Target: ATP synthase subunit delta from Bdellovibrionales, possibly a single domain of it.

Target sequence: MKKTKLAQTYSKAYYSLAMEQACIKEVLKDCNNLLALFEKEPSFLLFFDNQVSSIKKQKQALQVVLDKFSFHTVTKNFLSLLLENKRFFLIKNIISLLFLLQNEHNKILKGSVISVASLSDLEKKQLETALVDQFKANVTLEYKQDPSLAEGFIVRIAGHTLNTSFNNKIDNLNKHIKRNLSF

Starting minibinder: DRFLDEFEDAYIEYLIDLLPAFDDPEARVRAFRRFMRRLRRLARLNPPARPIARRYERARGLDGLLPQ

Co-folded model of the target and the binder:
């Protein structure tokens, strides 16, 4: 079973629904409350192991939690869906991925590109796409020319400096990024 | 299985005690101790419950039993 892939599928669905219902702030608050529960009572997730308890009793336990916390309806429905599908064990992974999705959505990485010659609009777009793909965040780049550079260009973003001596093709940059920035 | 039913009921009762006192560390410890006494009793009479009891002890042992 590909746990990471399955958790990604659930987290994307949960995130998309929260955005459609304009309740992402409430959903993230609910997730923080769930994480606090898991931290203060680590055995809670053990109860949802099918080898330990029946689905009937798992539904009762979930309902006790739902009755005590003012969770948003989207959260309640999602947790019930996970339980019905016997996927509740993924909940910590799903929450972690949900926060990453929110960070990517709201994150704007500012960076700079220093090149000998002005990059074309096509080259700028390709560079921005490559950086978005690599860093999983929206990117805003400031472009500067420095004629004193040797060939190539320098990219500074998110605390990294990418100095490519390869001729100024985006394909060479993609290879350089993959070689020097593994995520 | 009769010990699983008793374990399940004990855990749900523990949640009912725990959640109203969620922000009170001493109340959480008291609720957990009541649950563990019941679980240990089940484990003495039912060997299959012993690994379950140990898992629950280990999970809460990371919080410590001393006042925090």
């Amino acid at each position: 079973m590909k746990k990471t892939k399955l958790a990604q599928t659930y987290s994307k669905a949960y995130y998309s629904l929260a955005m459609e219902q304009a309740c992402i702030k409430e959903v993230l608050k609910d997730c923080n409350n769930l994480l606090a529960l898991f931290e203060k009572e680590p055995s809670f997730l053990l109860f949802f192991d099918n080898q330990v308890s029946s689905i009937k009793k798992q539904k009762q336990a979930l309902q006790v939690v739902l009755d005590k916390f003012s969770f948003h309806t989207v959260t309640k429905n999602f947790l019930s869906l996970l339980l019905e599908n016997k996927r509740f064990f993924l909940i910590k992974n799903i929450i972690s991925l949900l926060f990453l999705l929110q960070n990517e959505h709201n994150k704007i990485l500012k960076g700079s590109v220093i090149s000998v010659a002005s990059l074309s609009d096509l080259e700028k777009k390709q560079l921005e796409t490559a950086l978005v793909d690599q860093f999983k965040a929206n990117v805003t780049l400031e472009y500067k020319q420095d004629p004193s550079l040797a060939e190539g260009f320098i990219v500074r973003i998110a605390g990294h400096t990418l100095n490519t001596s390869f001729n100024n093709k985006i394909d060479n940059l993609n290879k350089h990024i993959k070689r020097n920035l593994s995520f | 299985d009769r010990f699983l039913d008793e374990f399940e009921d004990a855990y749900i009762e523990y949640l009912i005690d725990l959640l109203p006192a969620f922000d009170d560390p001493e109340a959480r410890v008291r609720a957990f101790r009541r649950f563990m006494r019941r679980l240990r009793r089940l484990a003495r009479l039912n060997p299959p419950a012993r690994p379950i009891a140990r898992r629950y002890e280990r999970a809460r042992g990371l919080d410590g039993l001393l006042p925090q």

All structures and outcomes here were computed predictions, not laboratory measurements.

## Variant 1

Changing binder Asp9 to Lys and Ile12 to Val was predicted to be strongly deleterious, and no reliable binding mode emerged. Asp9 had formed a salt bridge with target Lys57, while Ile12 had rested against Lys57, Gln60 and Ala61. Charge repulsion and reduced packing may both have contributed.

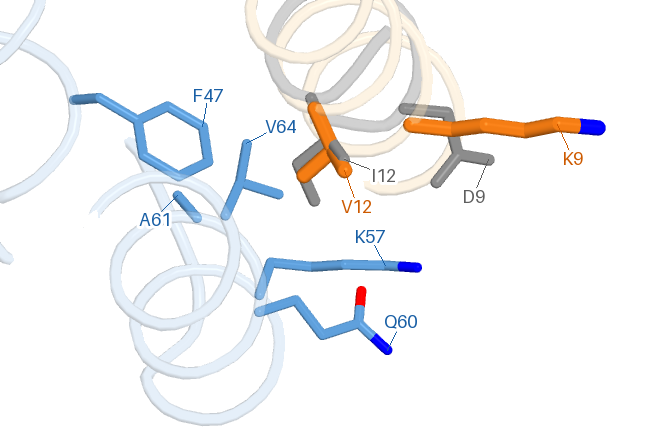
Asp9 to Lys and Ile12 to Val near target Lys57, Gln60 and Ala61, with old side chains gray, new ones orange and target residues blue. The close-ups each come from a single predicted structure, whose polar contacts are dashed; the description keeps to bonds found in a majority of the models.

## Variant 2

Leu19 to Ile with Arg55 to Gln left predicted binding about the same, so the starting design remained the reference. Ile19 kept the contacts with target Val64, Val65 and Lys68 and added Phe69. Gln55 still touched target Leu46 but lacked the salt bridge to Asp49. Gains and losses may have cancelled.

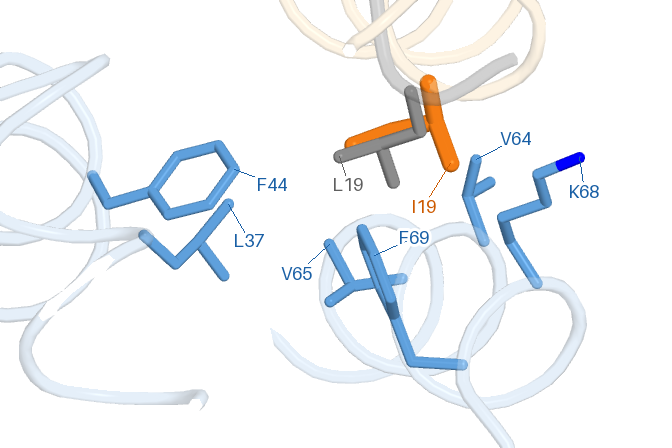
Leu19 to Ile among target Val64, Val65, Lys68 and Phe69.

## Variant 3

Asp5 to Glu and Glu8 to Gln were expected to enhance affinity and were carried forward. Gln8 preserved the packing against target Phe47, Ser53 and Lys57 and made an additional hydrogen bond to Ser54. The longer Glu5 just reached target Lys57, a complementary charge. Either change could have been responsible.

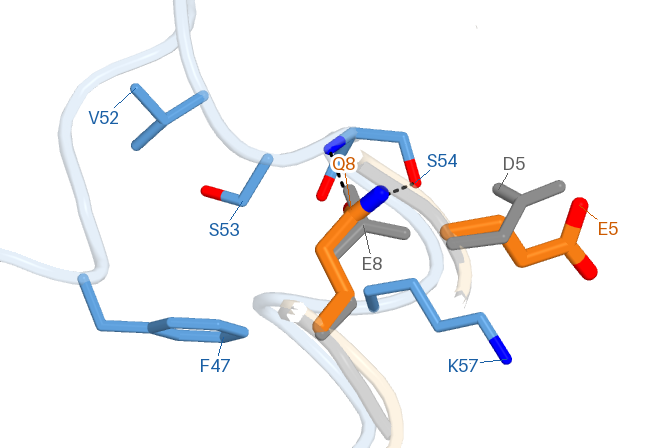
Asp5 to Glu and Glu8 to Gln beside target Ser53, Ser54 and Lys57.

## Variant 4

Ile16 to Gly, Leu18 to Met and Arg54 to Glu were together superior by the score, giving a new reference. Gly16 gave up most of the contact with target Val64, Met18 lay against Glu41 as leucine had, and position 54 stayed off the interface. Elsewhere, binder Ile12 gained target Phe47, and binder Tyr11 traded a hydrogen bond to the Ser43 backbone for one to Glu41. The changed residues' own contacts did not explain the gain.

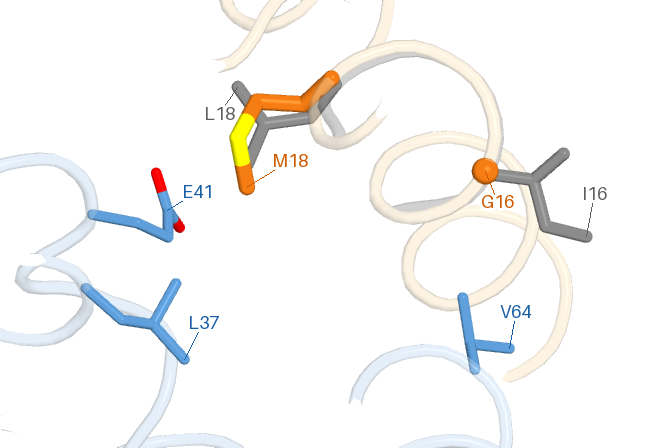
Ile16 to Gly and Leu18 to Met with target Leu37, Glu41 and Val64.

## Variant 5

Asp63 to Pro plus Leu65 to Ala was predicted to be neutral and was not kept. Neither loop position had engaged the target consistently. Binder Ala65 and Leu62 now met target Pro42, apparently to little effect.

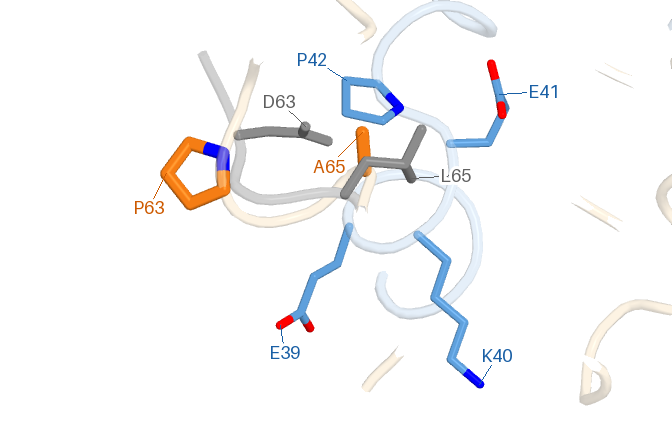
Asp63 to Pro and Leu65 to Ala near target Glu41 and Pro42.

## Variant 6

With Leu4 to Ala, Tyr11 to Met and Arg55 to Tyr, predicted binding was far weaker, and the binder could not be placed with confidence. Tyr11 had hydrogen-bonded to target Glu41, Ser43 and the Phe44 backbone while leaning on Phe47. Methionine lacks both its ring and its hydroxyl, a plausible cause. However, Leu4 had touched target Val52 and Arg55 had paired with Asp49, so the blame could not be assigned.

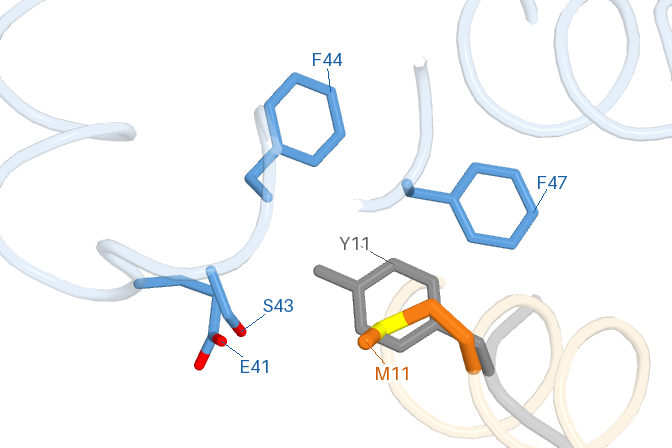
Tyr11 to Met beside target Glu41, Ser43, Phe44 and Phe47.

## Variant 7

The combination of Phe7 to Met, Leu15 to Ile and Leu19 to Phe was expected to reduce affinity. Met7 lost the ring's contacts with target Phe47 and Val52, and Ile15 exchanged target Phe44 for Val64. Phe19 additionally reached target Leu37 and Phe69, but this seemingly did not offset the packing lost elsewhere.

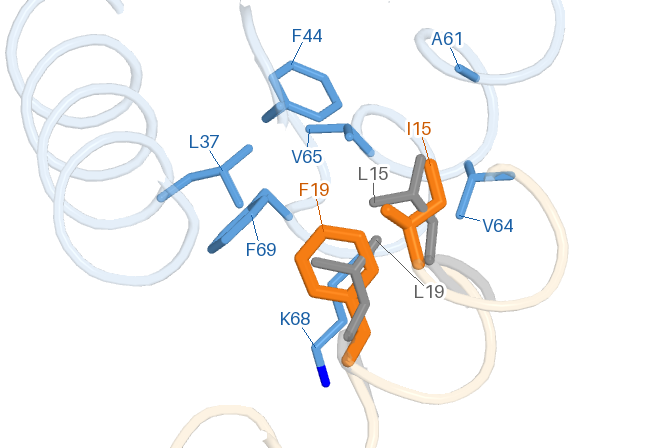
Leu15 to Ile and Leu19 to Phe among target Leu37, Phe44, Val64 and Phe69.

## Variant 8

Pro20 to Asp and Phe32 to Tyr were roughly level with the reference by the score and were set aside. Position 20 had no stable contact in either form. Phe32 had only grazed target Glu41 and Ser43, so probably little was lost when tyrosine did not engage them.

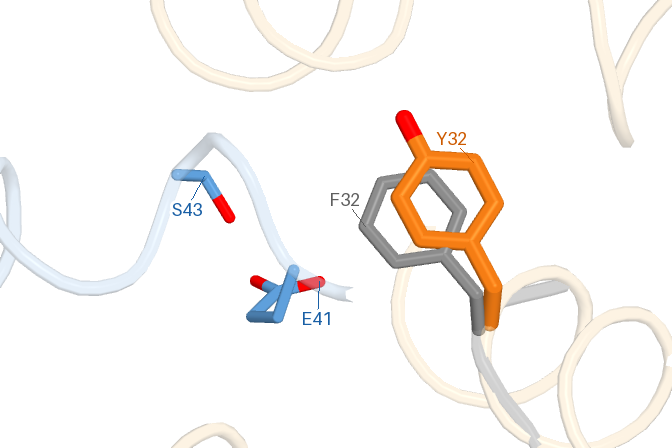
Phe32 to Tyr with target Glu41 and Ser43.

## Variant 9

Leu4 to Met with Ala59 to Trp was markedly inferior by the score. Met4 only brushed target Val52, where leucine had packed, and binder Tyr11 lost its bond to Glu41. Trp59 kept target Ser43 and added Leu46. Its bulk may have been awkward, but these modest shifts did not account for so large a drop.

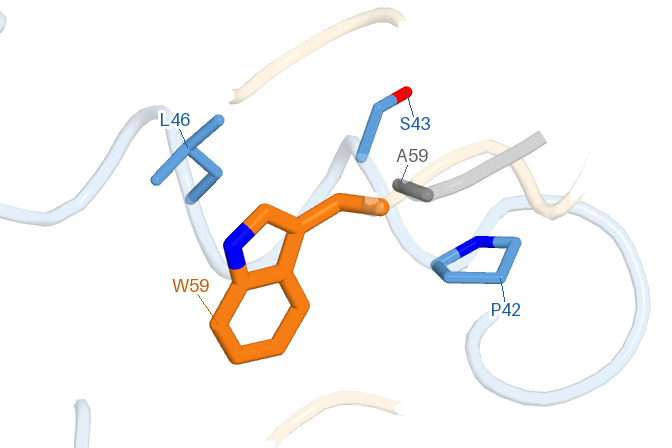
Ala59 to Trp near target Pro42, Ser43 and Leu46.

## Variant 10

After Tyr56 to Thr and Ala59 to Ile, predicted binding was weaker. Tyr56 had covered target Ser43 and Leu46 and hydrogen-bonded to the Phe47 backbone. Threonine, presumably too short, did neither. Ile59 extended to target Leu46 and Phe47, but binder Phe7, Ile52 and Arg55 each lost packing nearby.

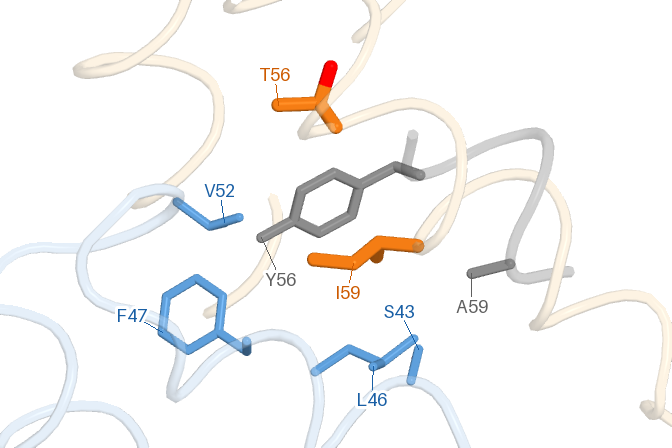
Tyr56 to Thr and Ala59 to Ile by target Ser43, Leu46 and Phe47, with the old binder superimposed on the new pose.

## Variant 11

Leu15 to Lys, Asp23 to Asn and Ile52 to Leu were predicted to be highly deleterious, leaving no dependable model of the complex. Leu15 had sat against target Phe44 and Ala61, a nonpolar site likely to disfavor a charge. Neutralizing Asp23, the partner of target Lys40, or reshaping Ile52 against target Val52 could also have mattered.

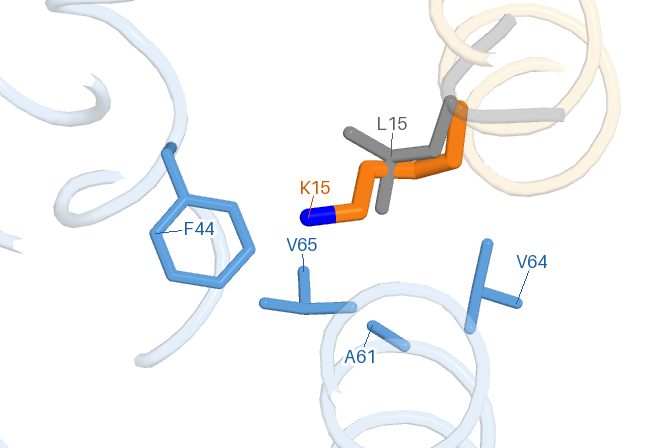
Leu15 to Lys near target Phe44 and Ala61, with the variant overlaid on the reference pose.

## Variant 12

Tyr14 to Phe and Leu62 to Glu were predicted to be beneficial, and both entered the reference. Phe14 still lay against target Glu41, suggesting that the lost hydroxyl bond was dispensable. Binder position 62 made no lasting contact before or after. Binder Tyr11 switched from target Glu41 back to the Ser43 backbone, and binder Tyr56 gained a hydrogen bond to the Leu46 backbone, so the benefit may have been indirect.

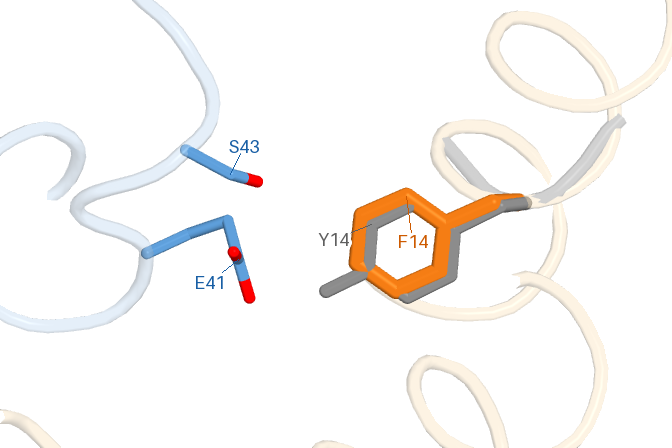
Tyr14 to Phe beside target Glu41 and Ser43.

## Variant 13

Phe7 to Lys, Tyr11 to Asn and Phe14 to Tyr were expected to reduce affinity sharply, and the binder's placement became uncertain. Tyrosine at 14 had been compatible with earlier references. The likelier cause was therefore the loss of the rings at 7 and 11, which had both pressed against target Phe47.

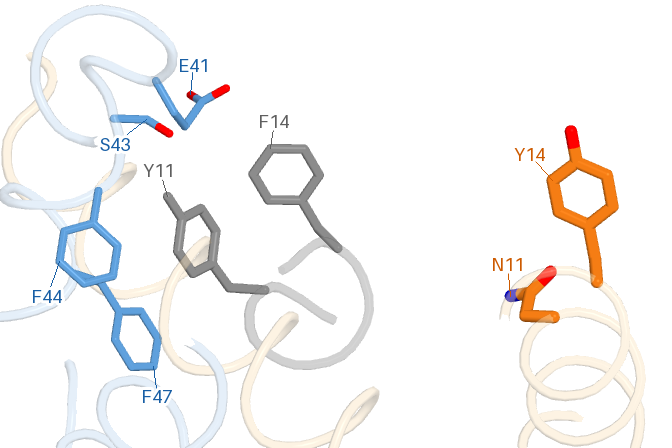
Tyr11 to Asn and Phe14 to Tyr near target Glu41, Ser43 and Phe47, overlaid on the reference pose.

## Variant 14

Leu15 to Arg with Arg60 to Ser made predicted binding much weaker, with no convincing bound arrangement. Once more a charge replaced the leucine facing target Phe44 and Ala61, probably a poor fit. Yet Arg60 had formed a salt bridge with target Glu41, bonded to the Lys40 backbone and touched Pro42, so its loss was also a candidate.

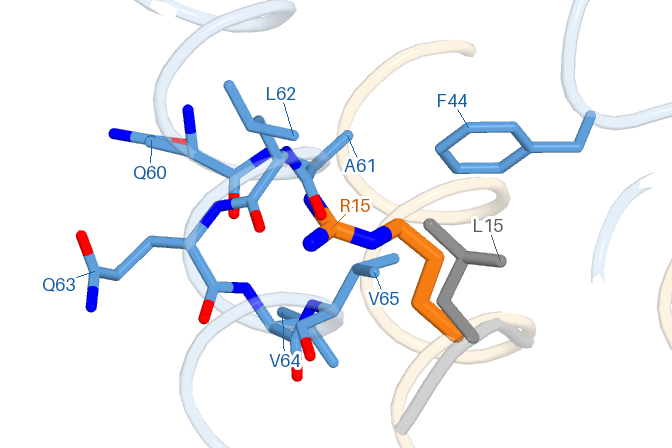
Leu15 to Arg near target Phe44, Ala61 and Val64, overlaid on the reference pose.

## Variant 15

Phe22 to Gly plus Pro48 to Arg was inferior by the score. Phe22 had nestled among target Ala36, Leu37, Lys40 and Phe69, and glycine kept none of those contacts. Position 48 stayed off the interface, making the missing ring the more probable cause.

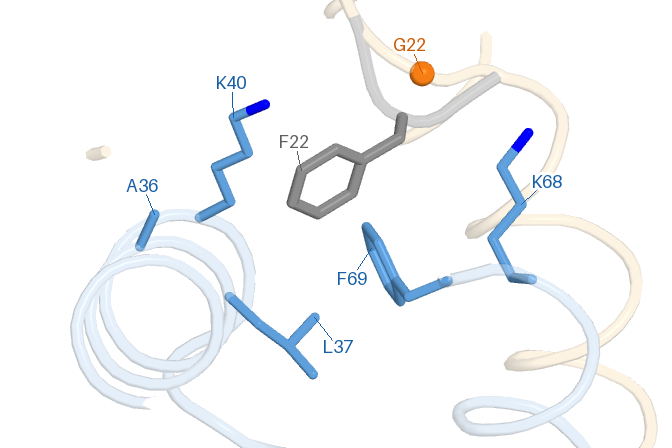
Phe22 to Gly with target Ala36, Leu37, Lys40 and Phe69.

## Variant 16

Pro20 to Ala and Ala53 to Ile were predicted to be deleterious. Neither position held a target contact before or after. Binder Tyr11 lost its bond to the target Ser43 backbone while binder Leu15 gained Val64, which offered no clear explanation.

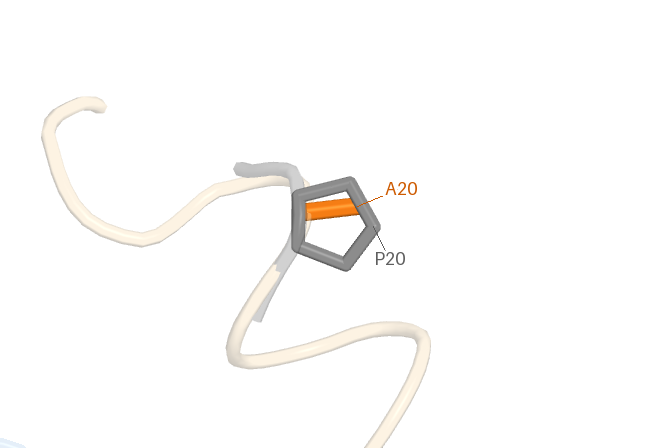
Pro20 to Ala, with no target residue near enough to show.

## The resulting design

Variant 12 was the best overall, with a confidently modelled interface and far stronger predicted binding than the start. It carried Asp5 to Glu, Glu8 to Gln, Tyr14 to Phe, Ile16 to Gly, Leu18 to Met, Arg54 to Glu and Leu62 to Glu.

Final sequence: DRFLEEFQDAYIEFLGDMLPAFDDPEARVRAFRRFMRRLRRLARLNPPARPIAERYERARGEDGLLPQ

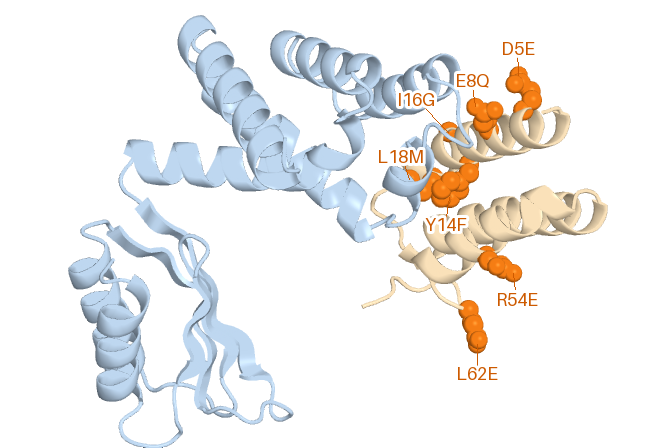
The final complex, with the target pale blue, the binder pale orange and side chains that differ from the start as orange spheres.

## What the predictions favored

Because changes always came in groups, preferences at single positions remained inferences. The predictions favored a largely nonpolar face on the binder's first helix: aromatic Phe7 and Tyr11 against target Phe47, and aliphatic Ile12, Leu15 and Leu19 along target Phe44, Ala61, Val64 and Val65. The ring of binder Phe22 extended this face to target Leu37 and Phe69. Tyrosine suited positions 11 and 56, combining packing with hydrogen bonds to the target backbone.

Around this core, the best design paired Glu5 and Asp9 with target Lys57, Asp23 with target Lys40, Arg55 with target Asp49 and Arg60 with target Glu41, although the Arg55 pairing appeared replaceable. Neutral Gln8 hydrogen-bonded to the target Ser54 backbone.

The predictions disfavored variants that put a positive charge at binder position 9 or 15, removed the ring at 7, 11, 22 or 56, or enlarged Ala59. Preserving the existing core generally fared better than trading it for new contacts.